Student: The target is an Hpt domain-containing protein from Treponema phagedenis: MSMDKSTVLNASLALERLGGDTEIYDSLRKTFLEVYANDIEKSLKPVFSLPVSELFSDAEAAHVTHQLKGAALSIGAEKLGNLASEINNLLREQHTSTEQLIEQLTAMLNDLRKYYAQTRAALQA

The starting binder is a nanobody, numbered sequentially along its chain: QVQLVESGGGLVQAGGSLRLSCAASGSISDAFMMGWYRQAPGKQRELVAAIFFNDLIIYADSVKGRFTLSRDNAKNTVYLQMNSLKPEDTAVYYCNVNTDRSYWGQGTQVTVSS

How does it sit?

Tutor: It lies against a mostly helical surface. In CDR1, the binder's F32 rests on target R17, G70, L73 and S74, and M33 meets L18. In CDR2, F52 touches target L28, F53 covers Q67, G70 and A71, and I58 meets I24. From the framework, L47 also touches target I24, while Y37 hydrogen-bonds to the backbone of R17. All structures and outcomes here are computed, not measured. Each mutant is compared with the template, the best design so far.

Student: Should D to V at position 100 go into affinity maturation?

Tutor: Yes, it is predicted to boost binding, and this mutant becomes the template. In CDR3, D100 only grazed target M3, and valine only grazes L73, N82 and S85. Elsewhere, the binder's D30 gains a backbone hydrogen bond to target K69, F52 reaches S74, and L47 trades I24 for L18. The benefit may be indirect.

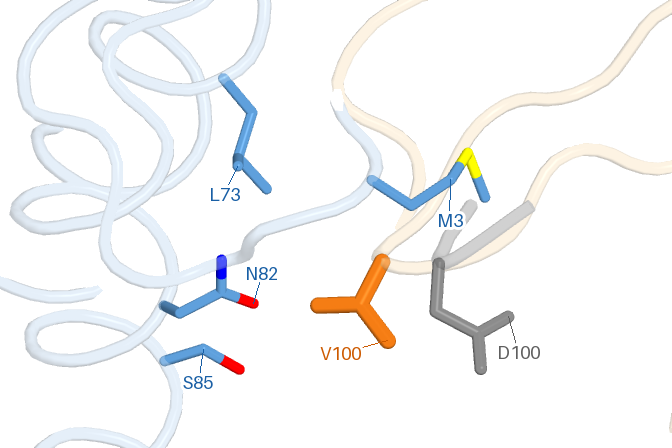
D to V at position 100 near target M3, L73, N82 and S85, with the old side chain gray, the new one orange and target residues blue. Throughout, dashed lines are the polar contacts of just the one model drawn; the description keeps to bonds found in a majority of the models.

Student: With I to P at position 58, does the binder become less sticky?

Tutor: Yes, it is predicted to be less sticky. Isoleucine lay against target I24, whereas the mutant has no reliable pose. Proline has less reach and lacks a backbone NH, so it may disturb this end of CDR2.

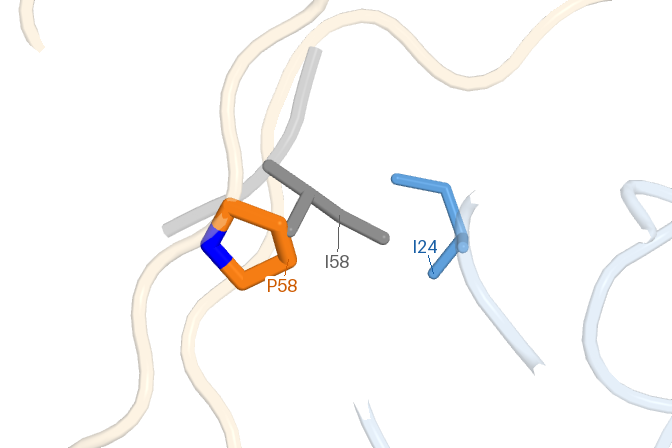
I to P at position 58, beside target I24.

Student: Is combining F to I at position 32, F to V at 52 and F to L at 53 a downgrade?

Tutor: Yes, a large predicted downgrade, with no trustworthy pose. The three rings covered target L28, R17 and much of the stretch from Q67 to S74. Smaller aliphatic side chains probably cannot fill that space, though their individual effects are unresolved.

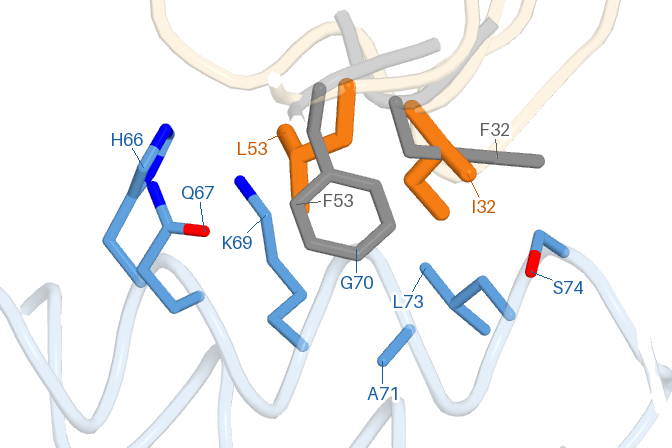
F to I at position 32 and F to L at 53, laid onto the template's pose near target Q67, G70, A71, L73 and S74.

Student: How does N to L at position 54 change affinity?

Tutor: The prediction leaves it about unchanged, so the template stays. Asparagine brushed target Q67, while leucine finds a hydrophobic partner in V35. The binder's S29 gains a backbone hydrogen bond to target H66 and F53 adds T31 and S74, but L47 loses L18 and F52 loses S74. Gains and losses may cancel.

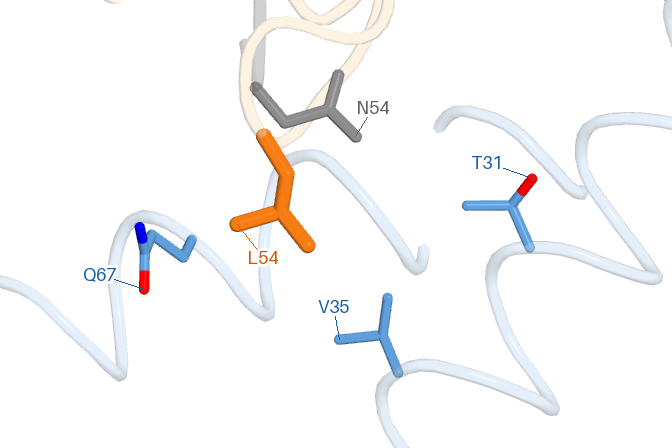
N to L at position 54, with target T31, V35 and Q67.

Student: Does a mutant with M to Q at position 33, N to L at 54 and N to Q at 98 bind more tightly?

Tutor: Yes, it is predicted to bind more tightly and becomes the template. Position 33 exchanges contact with target L18 for a hydrogen bond to the R17 backbone. Q98, longer than asparagine, settles against the previously grazed R17, and L54 again meets V35. Since L54 alone made little difference, the glutamines plausibly help, but neither can be credited separately.

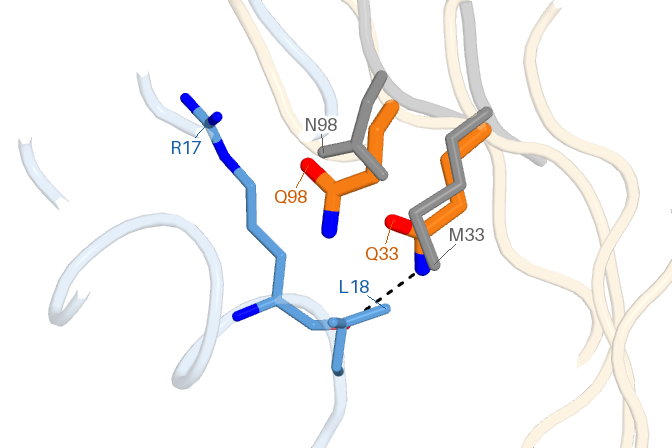
M to Q at position 33 and N to Q at 98, near target R17 and L18.

Student: Do F to Y at position 52, F to M at 53 and Y to M at 59 leave binding unchanged?

Tutor: No, predicted binding falls sharply. Y52 keeps target L18 and L28 and adds I24. However, F53 lay against target T31, F32, A71 and S74, and methionine meets only G70 and A71. Position 59 has no lasting contact either way. Losing that ring, along with the binder's Y37 hydrogen bond, may outweigh the added contacts.

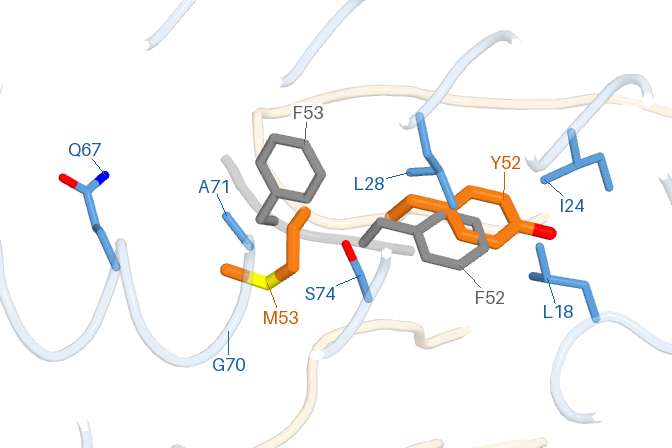
F to Y at position 52 and F to M at 53, with target L18, I24, L28, G70, A71 and S74.

Student: Should F to M at position 32, L to W at 54 and L to I at 56 go forward?

Tutor: No, they seem to undermine predicted binding badly, leaving no dependable pose. The binder gives up its ring against target G70 and L73 while reshaping the leucines that met V35 and T31. Any of these could contribute.

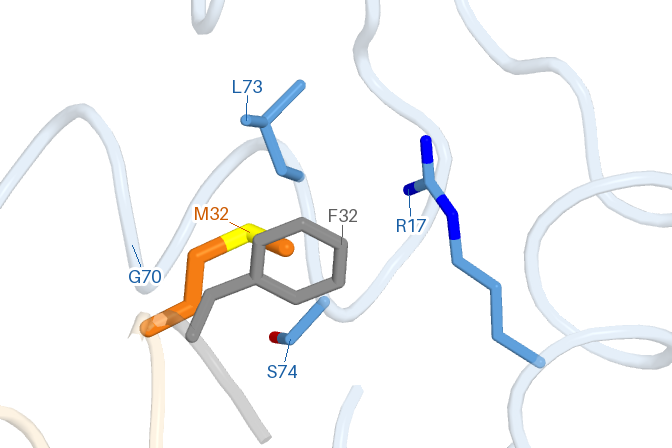
F to M at position 32, with target R17, G70, L73 and S74.

Student: With Q to M at position 33, L to V at 54 and I to V at 58, is the binder less sticky?

Tutor: Yes, far less in the prediction, and its placement is uncertain. Methionine cannot reproduce glutamine's side-chain hydrogen bonding at target R17, and the shorter valines may fall short of V35, I24 and L28.

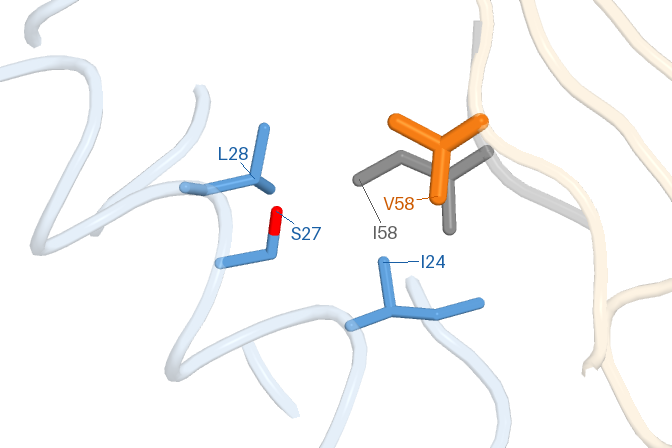
I to V at position 58, with target I24, S27 and L28.

Student: Would Q to D at position 33, L to R at 54 and T to S at 99 be a downgrade?

Tutor: Yes, a severe predicted downgrade, without a credible pose. Aspartate is shorter than the glutamine that reached the target's R17 backbone, and arginine brings charge where leucine met hydrophobic V35. Those seem likelier causes than the substitution at T99, which had no stable contact.

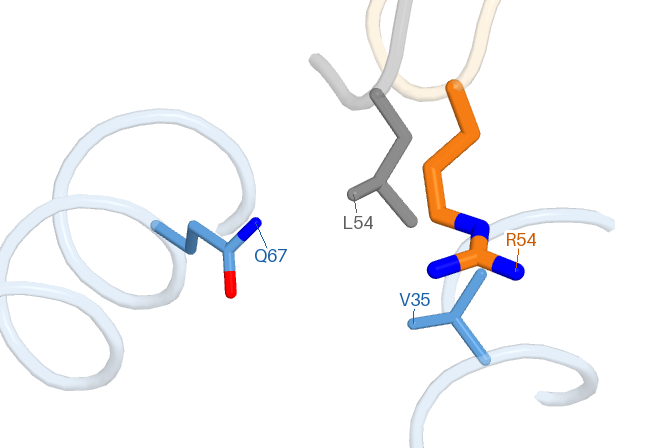
L to R at position 54, near target V35 and Q67.

Student: How do F to D at position 32, F to K at 53 and L to A at 56 change affinity?

Tutor: They are expected to lower it greatly, and no convincing pose emerges. Charges replace both rings that covered the target around G70, A71 and S74, where burial would probably be costly. Alanine also trims the side chain that met target T31.

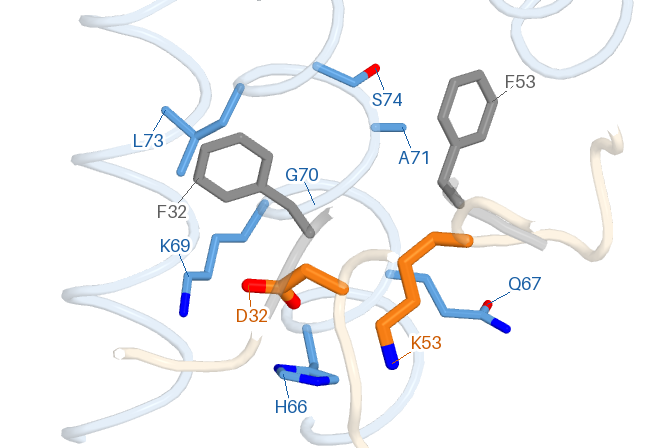
F to D at position 32 and F to K at 53, near target K69, G70, A71, L73 and S74.

Student: Does a mutant with Q to M at position 33, I to H at 58 and Q to V at 98 bind more tightly?

Tutor: No, predicted binding is much weaker, and the binder sits differently. M33 meets target I24 and L28, formerly the partners of I58, while H58 only skims E34 and V98 skims L18 and I24. Both glutamine contacts with target R17 are gone, which may have helped free the binder to move.

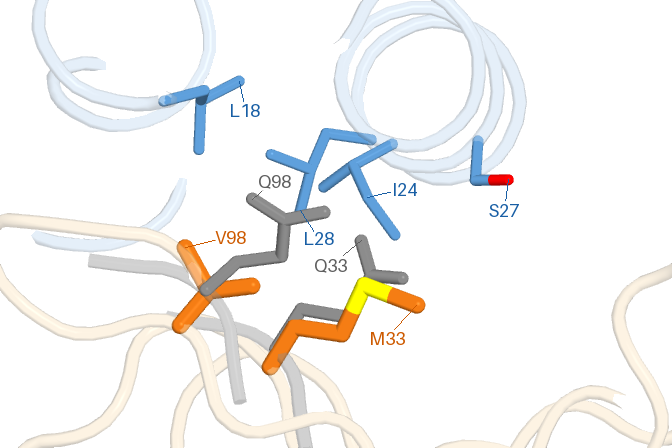
Q to M at position 33 and Q to V at 98, with the old binder laid onto the new pose near target L18, I24, S27 and L28.

Student: Do D to Y at position 30, F to L at 32 and Y to F at 59 leave binding unchanged?

Tutor: No, computed binding drops steeply and the pose cannot be trusted. In this template D30 forms a salt bridge with target K69, which tyrosine cannot make. Losing it together with the ring at 32 probably matters more than altering Y59, which had no persistent contact.

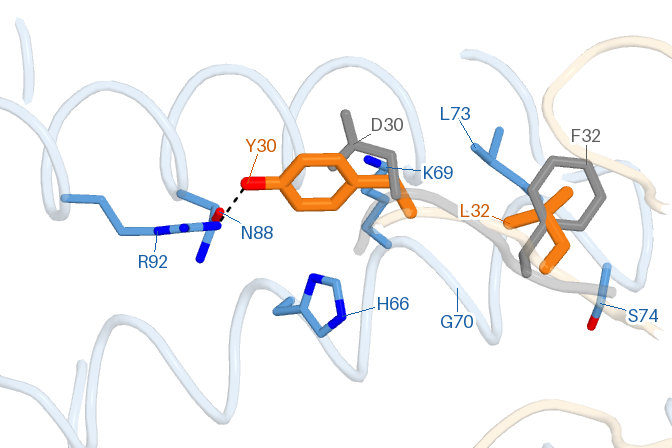
D to Y at position 30 and F to L at 32, near target H66, K69, G70, L73 and S74.

Student: Should F to H at position 32 go into affinity maturation?

Tutor: No, it is predicted to weaken binding. Histidine keeps target G70, L73 and S74 but loses R17, and the binder's L56 and I58 lose T31 and L28. A smaller, more polar ring apparently fills this site less well.

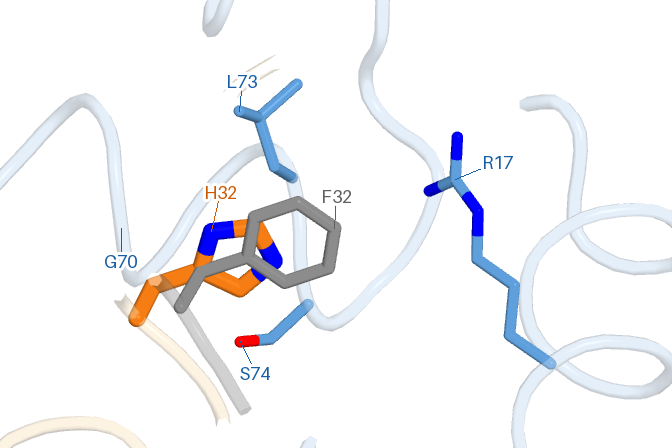
F to H at position 32, with target R17, G70, L73 and S74.

Student: With F to Y at position 32, does the binder become less sticky?

Tutor: Yes, according to the prediction. Tyrosine retains target G70 and L73 but loses R17 and S74, and the binder's D30 loses its salt bridge. The extra hydroxyl may displace the ring, suggesting that aromaticity alone is insufficient.

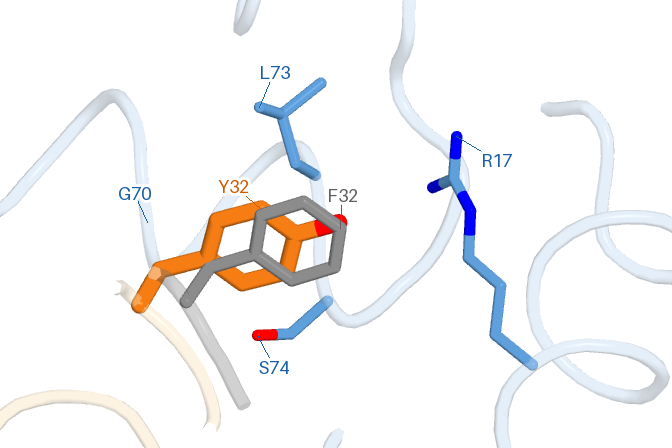
F to Y at position 32, with target R17, G70, L73 and S74.

Student: Is combining S to G at position 29, F to S at 32 and L to I at 54 a downgrade?

Tutor: Yes, a major predicted downgrade, with no settled pose. Serine leaves most of the ring's space empty. Glycine may loosen the backbone that hydrogen-bonded to target H66, and isoleucine may fit V35 differently, but the effects cannot be separated.

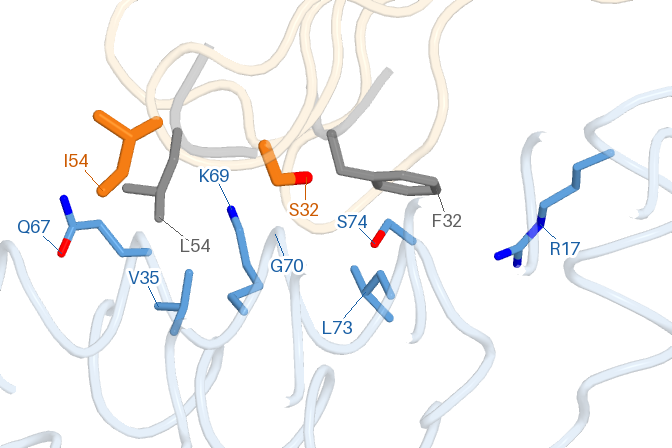
F to S at position 32 and L to I at 54, near target R17, V35, G70, L73 and S74.

Student: How does D to T at position 30 change affinity?

Tutor: It lowers predicted affinity. The salt bridge with target K69 gives way to a backbone hydrogen bond to the same residue, suggesting that the negative charge itself is useful.

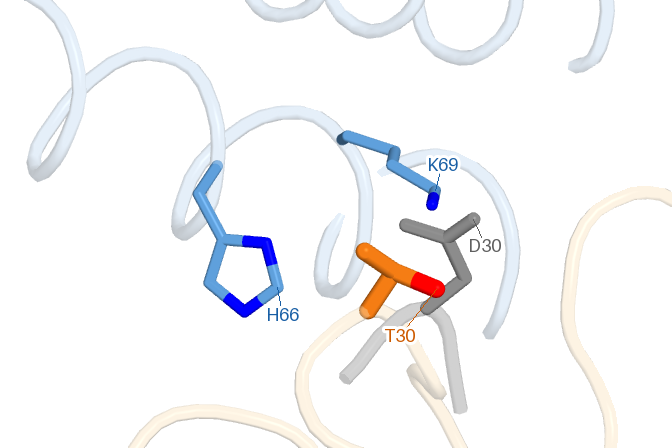
D to T at position 30, with target H66 and K69.

Student: Does the mutant with only F to I at position 32 bind more tightly?

Tutor: No, it is modelled as weaker. Isoleucine touches target G70 and L73 and makes a backbone hydrogen bond with S74. Like histidine and tyrosine, though, it loses R17, so spanning from R17 to L73 may be what phenylalanine does best.

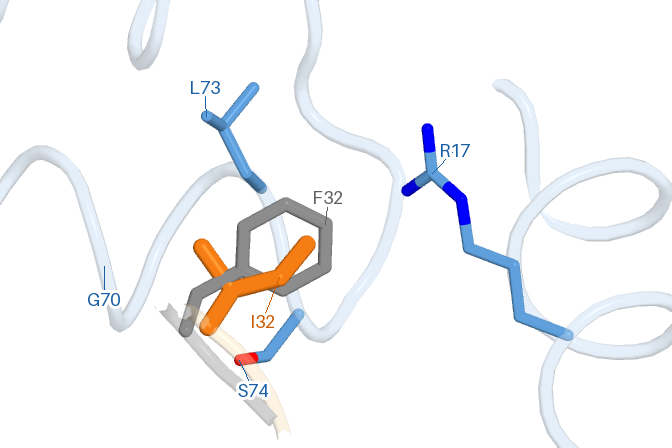
F to I at position 32, with target R17, G70, L73 and S74.

Student: Does F to L at position 52 leave binding unchanged?

Tutor: No, predicted binding goes down a long way. Phenylalanine bridged target L18 and L28, while leucine reaches only L18. The pose shifts, and despite some new contacts, the binder's F53 loses target T31 and F32, and L54 loses V35. The ring seems to hold CDR2 in position.

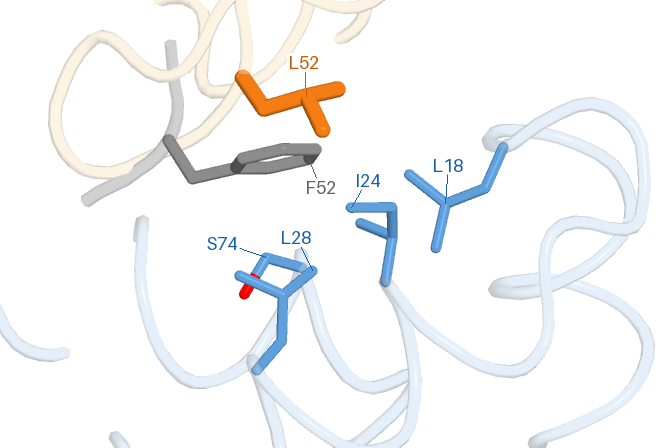
F to L at position 52, with target L18, I24, L28 and S74.

Student: Should I to L at position 58 go into affinity maturation?

Tutor: Yes, it is predicted to boost binding greatly and becomes the template. Leucine keeps target I24 and L28 and adds S27. Branching farther from the backbone may suit this helix face, although the added contact hardly explains so large a gain.

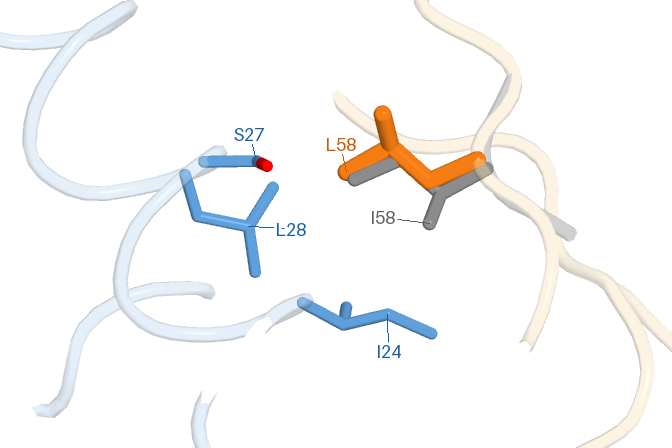
I to L at position 58, with target I24, S27 and L28.

Student: Which design is best overall?

Tutor: That mutant, which carries Q33, L54, L58, Q98 and V100. Its predicted binding is far better than the starting design's, and its interface is modelled with confidence.

Its sequence is: QVQLVESGGGLVQAGGSLRLSCAASGSISDAFQMGWYRQAPGKQRELVAAIFFLDLILYADSVKGRFTLSRDNAKNTVYLQMNSLKPEDTAVYYCNVQTVRSYWGQGTQVTVSS

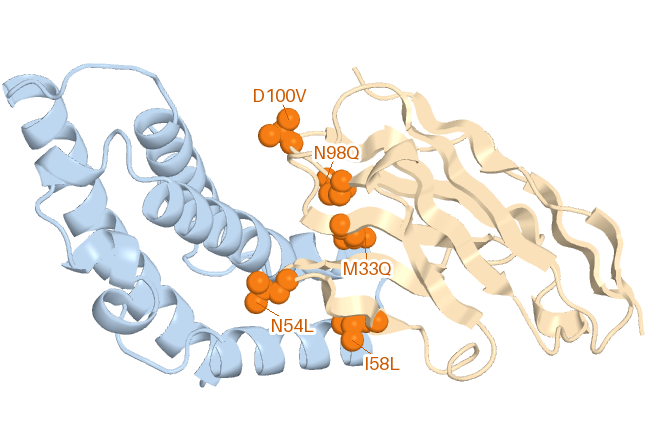
The final complex, with the target pale blue, the binder pale orange and the side chains that differ from the start as orange spheres.

Student: What does this target want from a binder?

Tutor: The predictions favor a hydrophobic center with polar partners around it. The binder's F32 spans target R17, G70, L73 and S74, and F52 covers L18, I24 and L28. F53 also looks worth keeping, though it was only replaced in combinations. Leucine suits position 58, against target I24, S27 and L28, while L54 and L56 meet V35 and T31.

Around that center, they favor a negative charge at 30 for target K69, hydrogen bonds from Q33 and Y37 to the R17 backbone, and Q98 against R17. Valine is preferred to aspartate at 100, despite little direct contact. They argue against replacing F32, shrinking F52, removing the charge at 30 or putting proline at 58 and, less certainly, against bringing charges into the hydrophobic center.